Designing a minibinder against a truncated hemoglobin, one substitution at a time

Picture an aspartate on the surface of a target protein, with two tyrosines close enough that a single binder side chain can touch all three. That cluster offers both a negative charge and aromatic surface, and a binder has to answer both. The target is a group 1 truncated hemoglobin from Steroidobacteraceae, a member of a family of small heme proteins.

The target sequence is: MNIRKLSRTLLAATLLFAGAVAHAEESLYAQIGGEPKLRASVDKLVEIMLVDERINFTFAETDLAKFKGLLYDQICELTGGPCKYTGRDMIESHKKLNTTNEQFNALAEDLYKAFDEVGVPYRLQNRVMALLAPMQPQVVDKVPLPK

The binder is a 94-residue helical minibinder, and its starting sequence is: MKLKEAIEILENFEEYVEKKREELLKVLDFIAENEKNFEYLAEYSKDENFKKLMEKIKKLKEKLKKDEFDEEEIKRILRQFLIVIYKYKDYLEE

Structure prediction before any mutation:
């Protein structure tokens, strides 16, 4: 079986539909501006959170360069980019960053501000936040919702 | 109005205009009318400031009716609400 010959046939069929789906949704990573925009967003977030008295004290012992890299990789992977998040212990990462609901909410607000300042459209900011926010309950407290 | 429809309106709010003002008021009414359902979520999430957020939403609704609002204030309150909703969206029932 020659998979490359099958791939050429599938590629030809895909190209025939390229015009119809030329405006199909790119990955969210690409839509927010890829590596340059996402790195600028993470850099701006660190600037904002370091002056945010609600959470800045939780970063006193944090390696900020490592934090930026891990957060970039996390958002990049979650939004369909080419990155791989390597911070595998969500509980340990949460303890080093923010552990309370209020501190997490403040960091999320600062991320929104960072996206604003670097020019990520409001609708796309919400799509990114919709992917990130669900991760917080998994590391803080899992409580069944009543029916 | 359903919760999914309300969230979609809030997610796509980019700029306040007269047409969007009426639509936003309908969503804020929906949220306020269902406060107990959202408070229940906050109780299980241990999100201590959710009650204050609901008060901000009610106040924002009154400001919008009186045409006494700041677009940055609107965006800030909507984002605070969306953050809470997104944290628990997999636990929300339609």
């Amino acid at each position: 079986m020659n998979i490359r010959k099958l791939s050429r046939t599938l590629l030809a069929a895909t190209l025939l539909f390229a015009g119809a789906v030329a405006h199909a949704e790119e990955s969210l990573y690409a839509q927010i501006g890829g590596e340059p925009k996402l790195r600028a967003s993470v850099d701006k977030l660190v600037e904002i959170m370091l002056v945010d008295e609600r959470i800045n004290f939780t970063f006193a012992e944090t390696d900020l360069a490592k934090f930026k890299g891990l957060l970039y990789d996390q958002i990049c992977e979650l939004t369909g980019g080419p990155c791989k998040y390597t911070g595998r212990d969500m509980i340990e990462s949460h303890k080093k960053l923010n552990t309370t609901n209020e501190q997490f909410n403040a960091l999320a607000e600062d991320l929104y501000k960072a996206f604003d300042e670097v020019g990520v459209p409001y609708r796309l900011q919400n799509r990114v936040m919709a992917l990130l926010a669900p991760m917080q309950p998994q590391v803080v407290d899992k409580v069944p919702l009543p029916k | 109005m359903k919760l999914k429809e309300a969230i979609e309106i809030l997610e796509n709010f980019e700029e306040y205009v007269e047409k969007k003002r009426e639509e936003l008021l309908k969503v804020l009414d929906f949220i306020a009318e269902n406060e107990k359902n959202f408070e229940y979520l906050a109780e299980y999430s241990k999100d201590e400031n959710f009650k204050k957020l609901m008060e901000k939403i009610k106040k924002l609704k009154e400001k919008l009716k009186k045409d006494e609002f700041d677009e940055e204030e609107i965006k800030r309150i909507l984002r605070q609400f969306l953050i809470v909703i997104y944290k628990y969206k997999d636990y929300l029932e339609e």

The aspartate is the target's D116, and the tyrosines are Y112 and Y122. Around them the site runs along helices, past N126, M129 and A130 on one side and E109, N105 and E102 on another, and it ends in a loop with V143, L145 and P146. The binder covers it with helix 1, the end of helix 2 with the loop after it, and the long helix 4. The poses and the binding calls alike are computed by structure prediction; nobody has measured them. Each mutant is compared with the baseline, meaning the best design so far, and a substitution is kept only if it improves on that.

We begin on helix 4 with L82Y. Predicted binding is reduced, and the baseline stays. L82 only grazes the target's Y112, Y122 and N126. Y82 reaches further: its side chain hydrogen-bonds to the backbone of N126 and packs against N126 and A130. Elsewhere, though, L10 loses its backbone hydrogen bond to Y122, S45 loses its own to N101, and E11 no longer packs on N126. A likely reading is that the bulkier ring costs more in neighboring contacts than it earns.

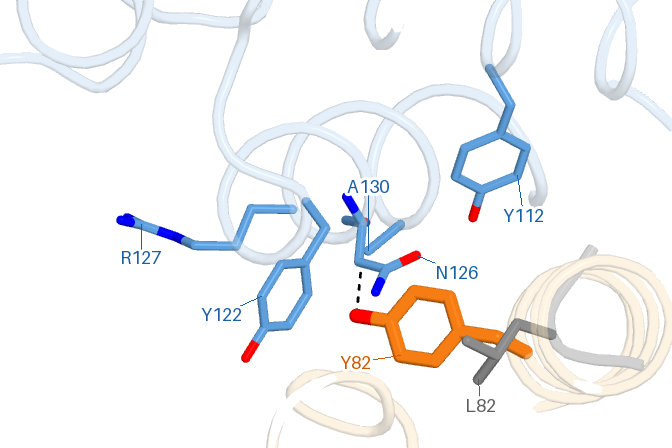
L82Y, with the old side chain in gray, the new one in orange and the target's Y112, Y122, N126, R127 and A130 in blue. Throughout, dashed lines are the polar contacts of just the one model drawn; the text goes by what most predictions agree on, which may be fewer bonds.

Next is N49S, at the start of helix 3. Predicted binding is unchanged, so the baseline keeps its asparagine. N49 has only light contact with the target's E102, while S49 forms a hydrogen bond to the target's N105. Both side chains are small and polar, which may be why the swap makes so little difference; the extra hydrogen bond does not show up as a gain.

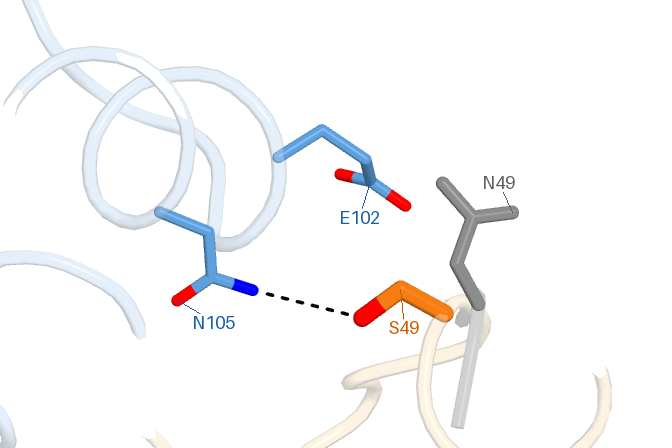
N49S, shown with the target's E102 and N105.

In the loop after helix 2, the next mutant carries K46N. Predicted binding holds level, and the substitution is not carried forward. K46 makes a backbone hydrogen bond to the target's N101 and a salt bridge with the target's D141. N46 keeps the first and, having no charge, loses the second. That salt bridge probably contributes little to the prediction.

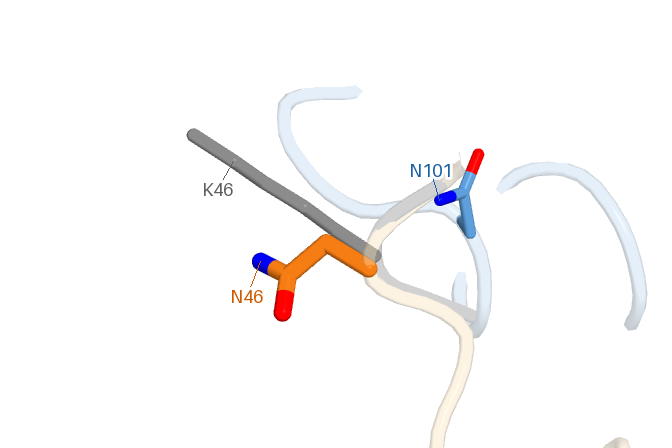
K46N near the target's N101, with the old binder laid onto the new pose.

On helix 1 we try N12Y. This one comes out with reduced predicted binding, and the baseline stands. N12 barely meets the target's R123, whereas Y12 packs against it. Q80 also gains a hydrogen bond to the target's E109, but L10 gives up its backbone hydrogen bond to Y122. As with L82Y, a larger aromatic side chain makes new contact and the mutant still scores lower, perhaps because the added bulk disturbs the fit of helix 1.

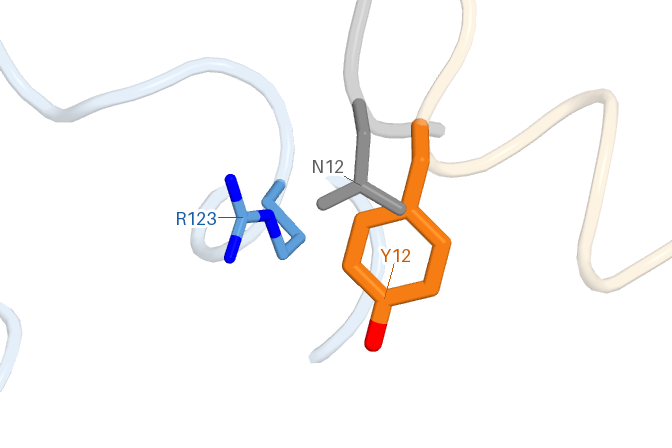
N12Y beside the target's R123.

Back on helix 4, consider I83Q. Predicted binding is sharply reduced, and I83 stays. In the baseline, I83 packs against the target's A108, E109 and Y112. For the glutamine mutant the model offers no pose worth trusting, so there are no new contacts to read. The plausible cause is polarity: glutamine puts an amide where a greasy side chain had been covering an alanine and a tyrosine ring.

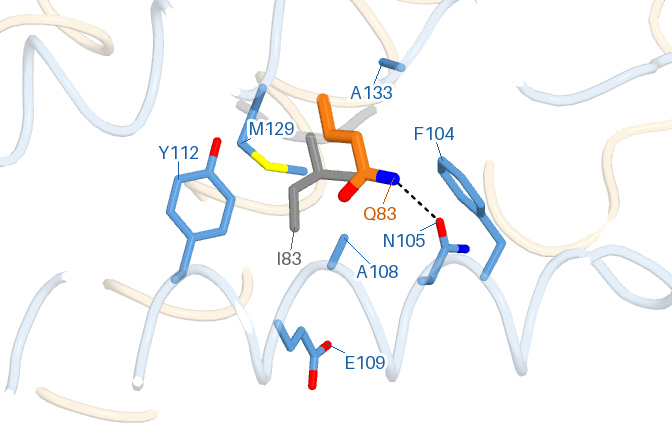
I83Q, with the target's F104, N105, A108, E109, Y112, M129 and A133.

The next substitution is E11R, on helix 1. Here too predicted binding falls sharply, and the glutamate is retained. E11 packs on the target's N126, and its backbone hydrogen-bonds to the same residue. The arginine mutant has no reliable pose to compare. Charge is the likely trouble, since the target has two arginines of its own close by, R123 and R127, and the substitution swaps a negative side chain for a positive one.

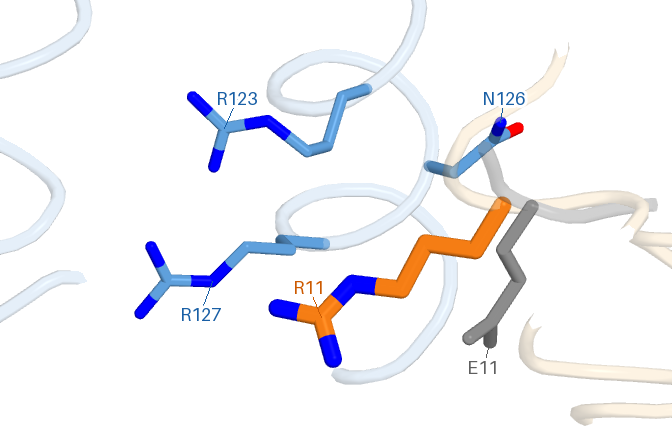
E11R laid onto the earlier design's pose, with the target's R123, N126 and R127.

Now to helix 2 and Y44W. Predicted binding is unchanged, and the baseline keeps Y44. The tyrosine packs on the target's V143; the tryptophan covers V143 and L145 as well. One aromatic replaces another, and the wider contact seems to buy nothing.

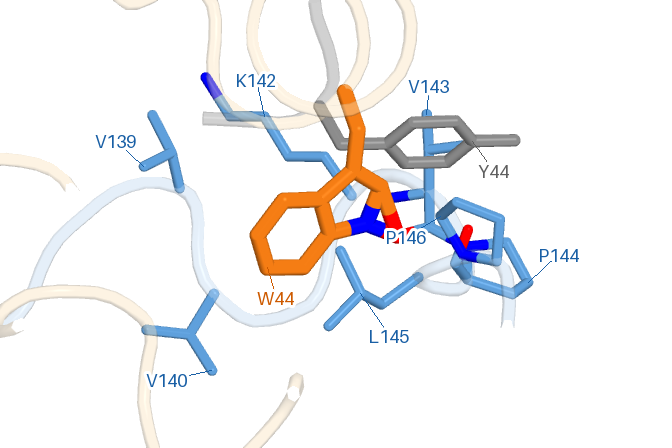
Y44W, facing the target's V139, V140, K142, V143, P144, L145 and P146.

Same position, different chemistry: Y44Q. Again predicted binding does not move, and the baseline is as before. Q44 leaves V143 and packs on the target's V140 instead. Over on helix 4, Y91 picks up packing on Q138 and a backbone-to-backbone hydrogen bond with V143, both on the target. Losing the ring appears to be tolerated, perhaps because of those replacements.

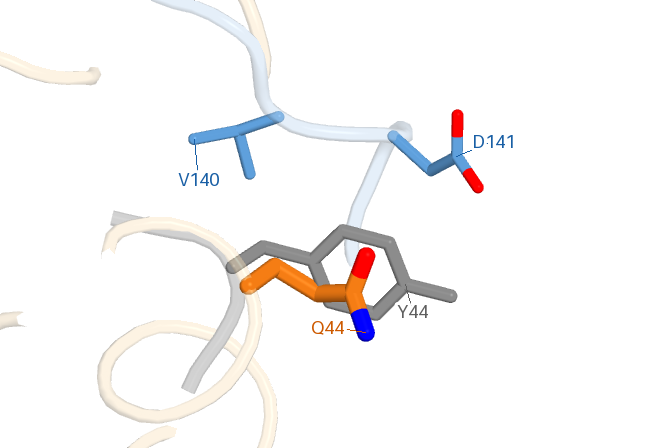
Y44Q near the target's V140 and D141, with the old binder laid onto the new pose.

On helix 4 we turn to Y86K. The result is a sharp reduction in predicted binding, and Y86 remains. In the baseline its ring packs on the target's M129 and A130. The lysine mutant has no dependable pose. Most likely, a charged chain is a poor substitute for an aromatic ring against those nonpolar side chains.

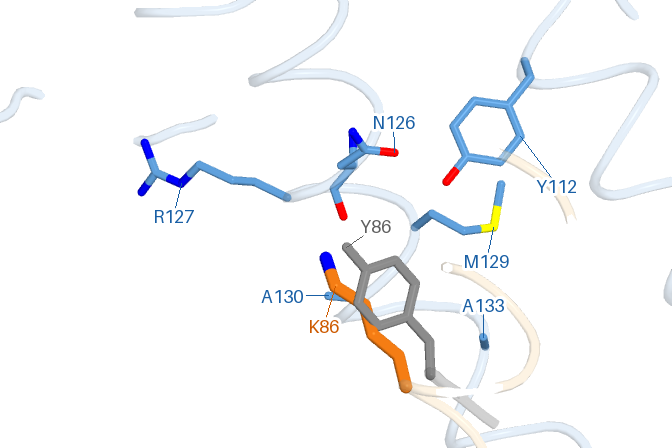
Y86K laid onto the earlier design's pose, with the target's Y112, N126, R127, M129, A130 and A133.

Further along the same helix comes Y91R. Predicted binding is unchanged, and nothing is carried forward. Y91 packs on the target's L145, while R91 only brushes D141, V143 and L145. Meanwhile L41 gains packing on the target's P146, and I83 on N105. The ring at 91 seems dispensable, possibly because its neighbors make up the contact.

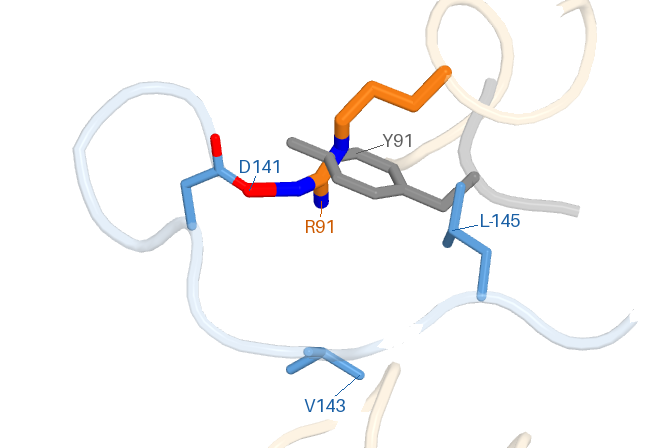
Y91R, with the target's D141, V143 and L145.

Now the residue that meets our opening cluster: R79K. Predicted binding is improved, and K79 joins the baseline. Arginine packs on the target's Y112 and Y122, forms a salt bridge with D116 and hydrogen-bonds to Q125. Lysine does every one of those things too. The positive charge is kept, which fits the acid it faces, but the listed contacts do not explain why lysine should do better.

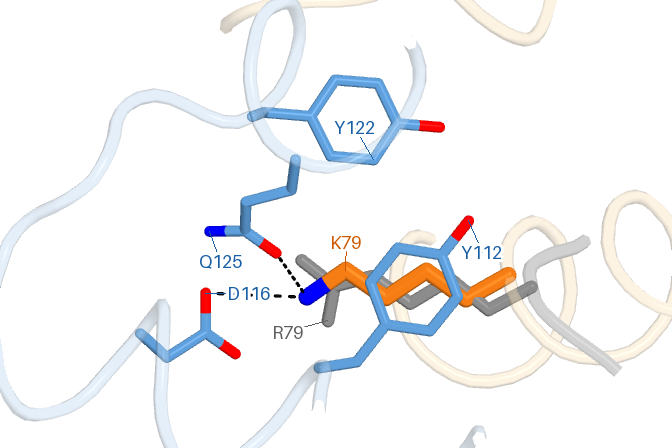
R79K among the target's Y112, D116, Y122 and Q125.

With K79 in place, we return to position 44 for Y44K. Predicted binding is unchanged, and Y44 stays. In this baseline the tyrosine has no steady contact with the target, and K44 makes only slight contact with V139 and D141. With so little at stake in either case, a flat result is unsurprising.

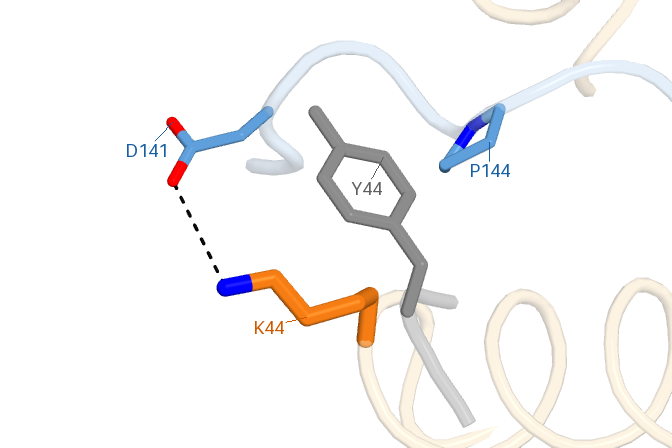
Y44K, with the target's D141 and P144.

At the binder's C-terminal end sits the next substitution, E94V. Predicted binding stays where it was, and E94 is kept. Neither glutamate nor valine has a steady contact with the target, which is probably the whole story.

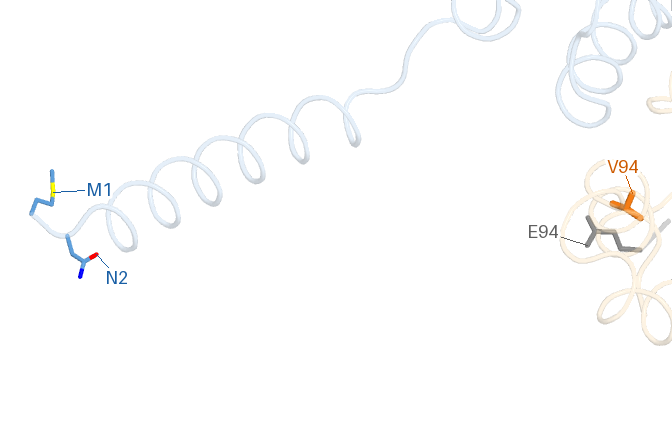
E94V, with the target's M1 and N2.

Back on helix 4, we test K75L. Predicted binding is sharply reduced, and the baseline keeps its lysine. K75 packs on the target's Y122; L75 has no steady contact at all. The losses spread: E14 drops its salt bridge with the target's R123, S45 its backbone hydrogen bond to N101, and D47 its hydrogen bond to N105. A lysine can lay both its chain and its charge against a tyrosine ring, and the shorter, uncharged leucine probably cannot replace that.

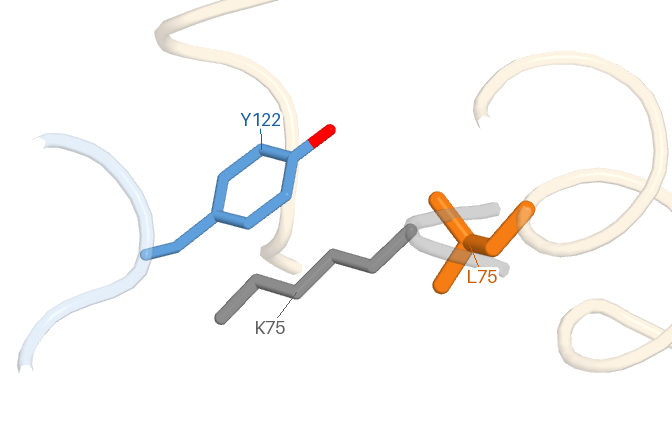
K75L beside the target's Y122.

That salt bridge from E14 gets its own test in E14S. Predicted binding is reduced, and the glutamate stays. E14 packs on the target's R123 and pairs with its charge; S14 merely grazes Y122. L41 and Y44 gain packing on the target's L145 and V143, while E11 loses its packing on N126. Serine is short and neutral, so it likely leaves the arginine unanswered.

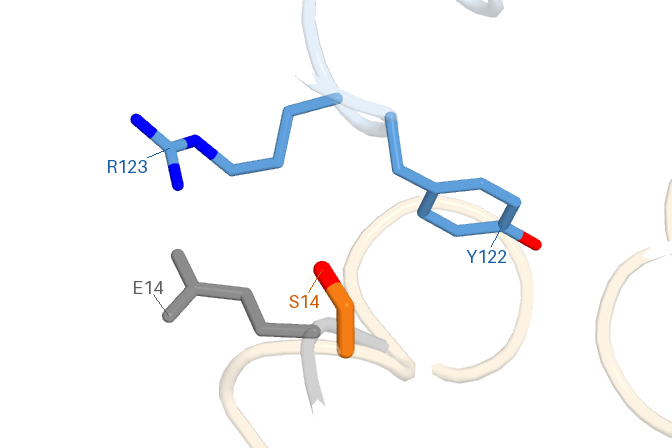
E14S, with the target's Y122 and R123.

In the loop after helix 2, the next mutant has E48K. Predicted binding is improved, and K48 enters the baseline alongside K79. E48 has no steady contact in the baseline, though it sat near the target's E102, like charge to like, in the starting design. K48 makes a hydrogen bond to E102 through its backbone. Y40 now packs on the target's P146, and E14 trades its salt bridge with R123 for packing on Y122. Putting a positive charge near an acid is the probable benefit.

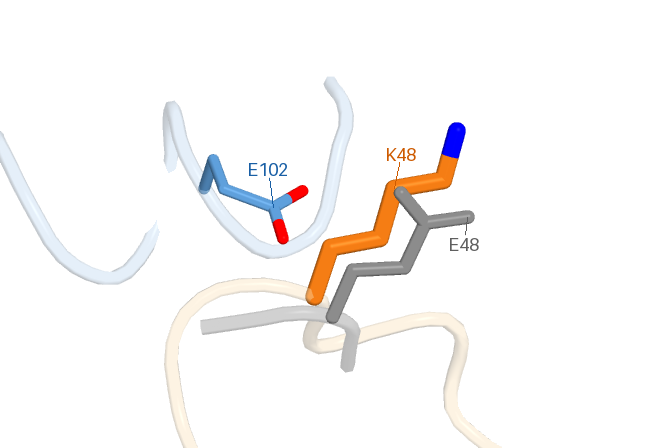
E48K, with the target's E102.

One residue along, we revisit position 49 with N49G. Predicted binding is reduced, and the asparagine stays. Both residues touch the target's E102 only lightly. K46 gains a backbone hydrogen bond to N101 and Y91 packs on V140, but Y40 loses P146. Glycine makes a chain more flexible, which may loosen this turn into helix 3; serine, tried earlier, carries less of that risk.

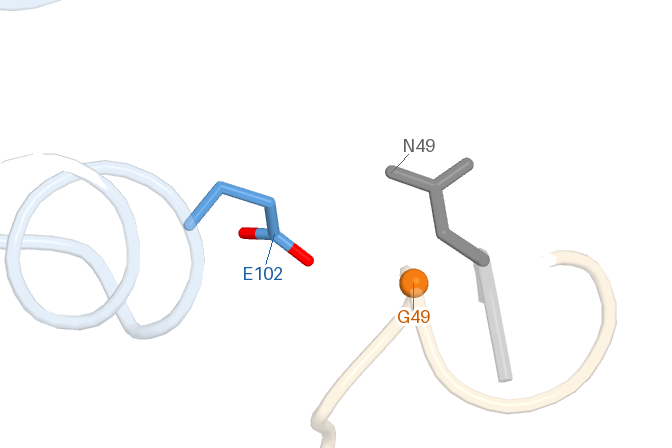
N49G, with the target's E102.

And at the C-terminal end again, E94A. Predicted binding is reduced, and E94 is kept. Neither side chain has a steady target contact. K87 gains a hydrogen bond to the target's N101, and E72 is no longer close to the like-charged D116. Neither change accounts for a loss, so the contacts leave this result unexplained.

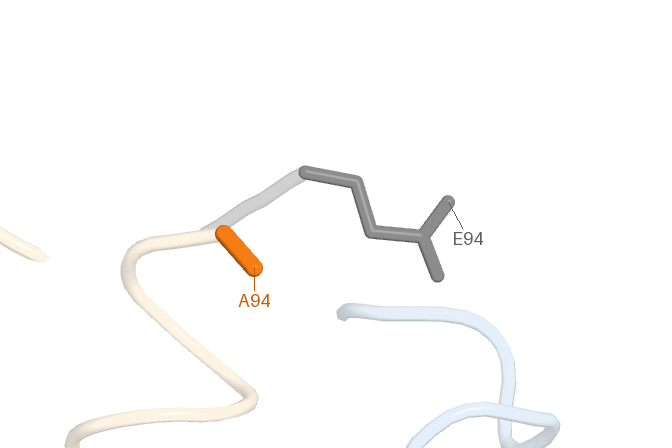
E94A, with the old binder laid onto the new pose and no target residue close enough to draw.

The best design, then, is the starting sequence with R79K and E48K, and its predicted binding is greatly improved over the start: MKLKEAIEILENFEEYVEKKREELLKVLDFIAENEKNFEYLAEYSKDKNFKKLMEKIKKLKEKLKKDEFDEEEIKRILKQFLIVIYKYKDYLEE

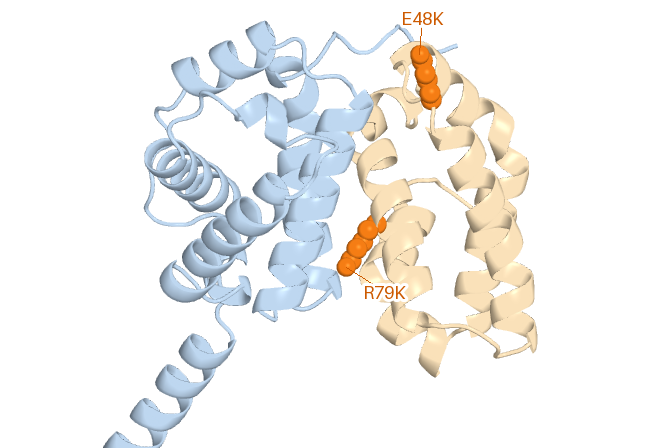
The whole final complex, target in pale blue and binder in pale orange, with the side chains that differ from the start as orange spheres.

So what does this target want from a binder? The predictions favor a firm helix 4. Position 83 wants a greasy side chain against A108 and Y112, and position 86 an aromatic one over M129 and A130; a polar or charged replacement there is costly. Positions 75 and 79 want lysine, beside Y122 and, at 79, the acid D116. On helix 1, keep glutamate at 11 and 14, facing the target's arginine side, and avoid positive charge at 11. At 48, near E102, lysine is preferred to glutamate. Avoid extra aromatic bulk at 12 and 82, where new contacts come with lost ones, and avoid glycine at 49, although serine is tolerated. Positions 44, 46 and 91 accept the changes tried, so they offer room to adjust other properties. Position 94 stays uncertain: valine is neutral, alanine is worse, and no contact says why.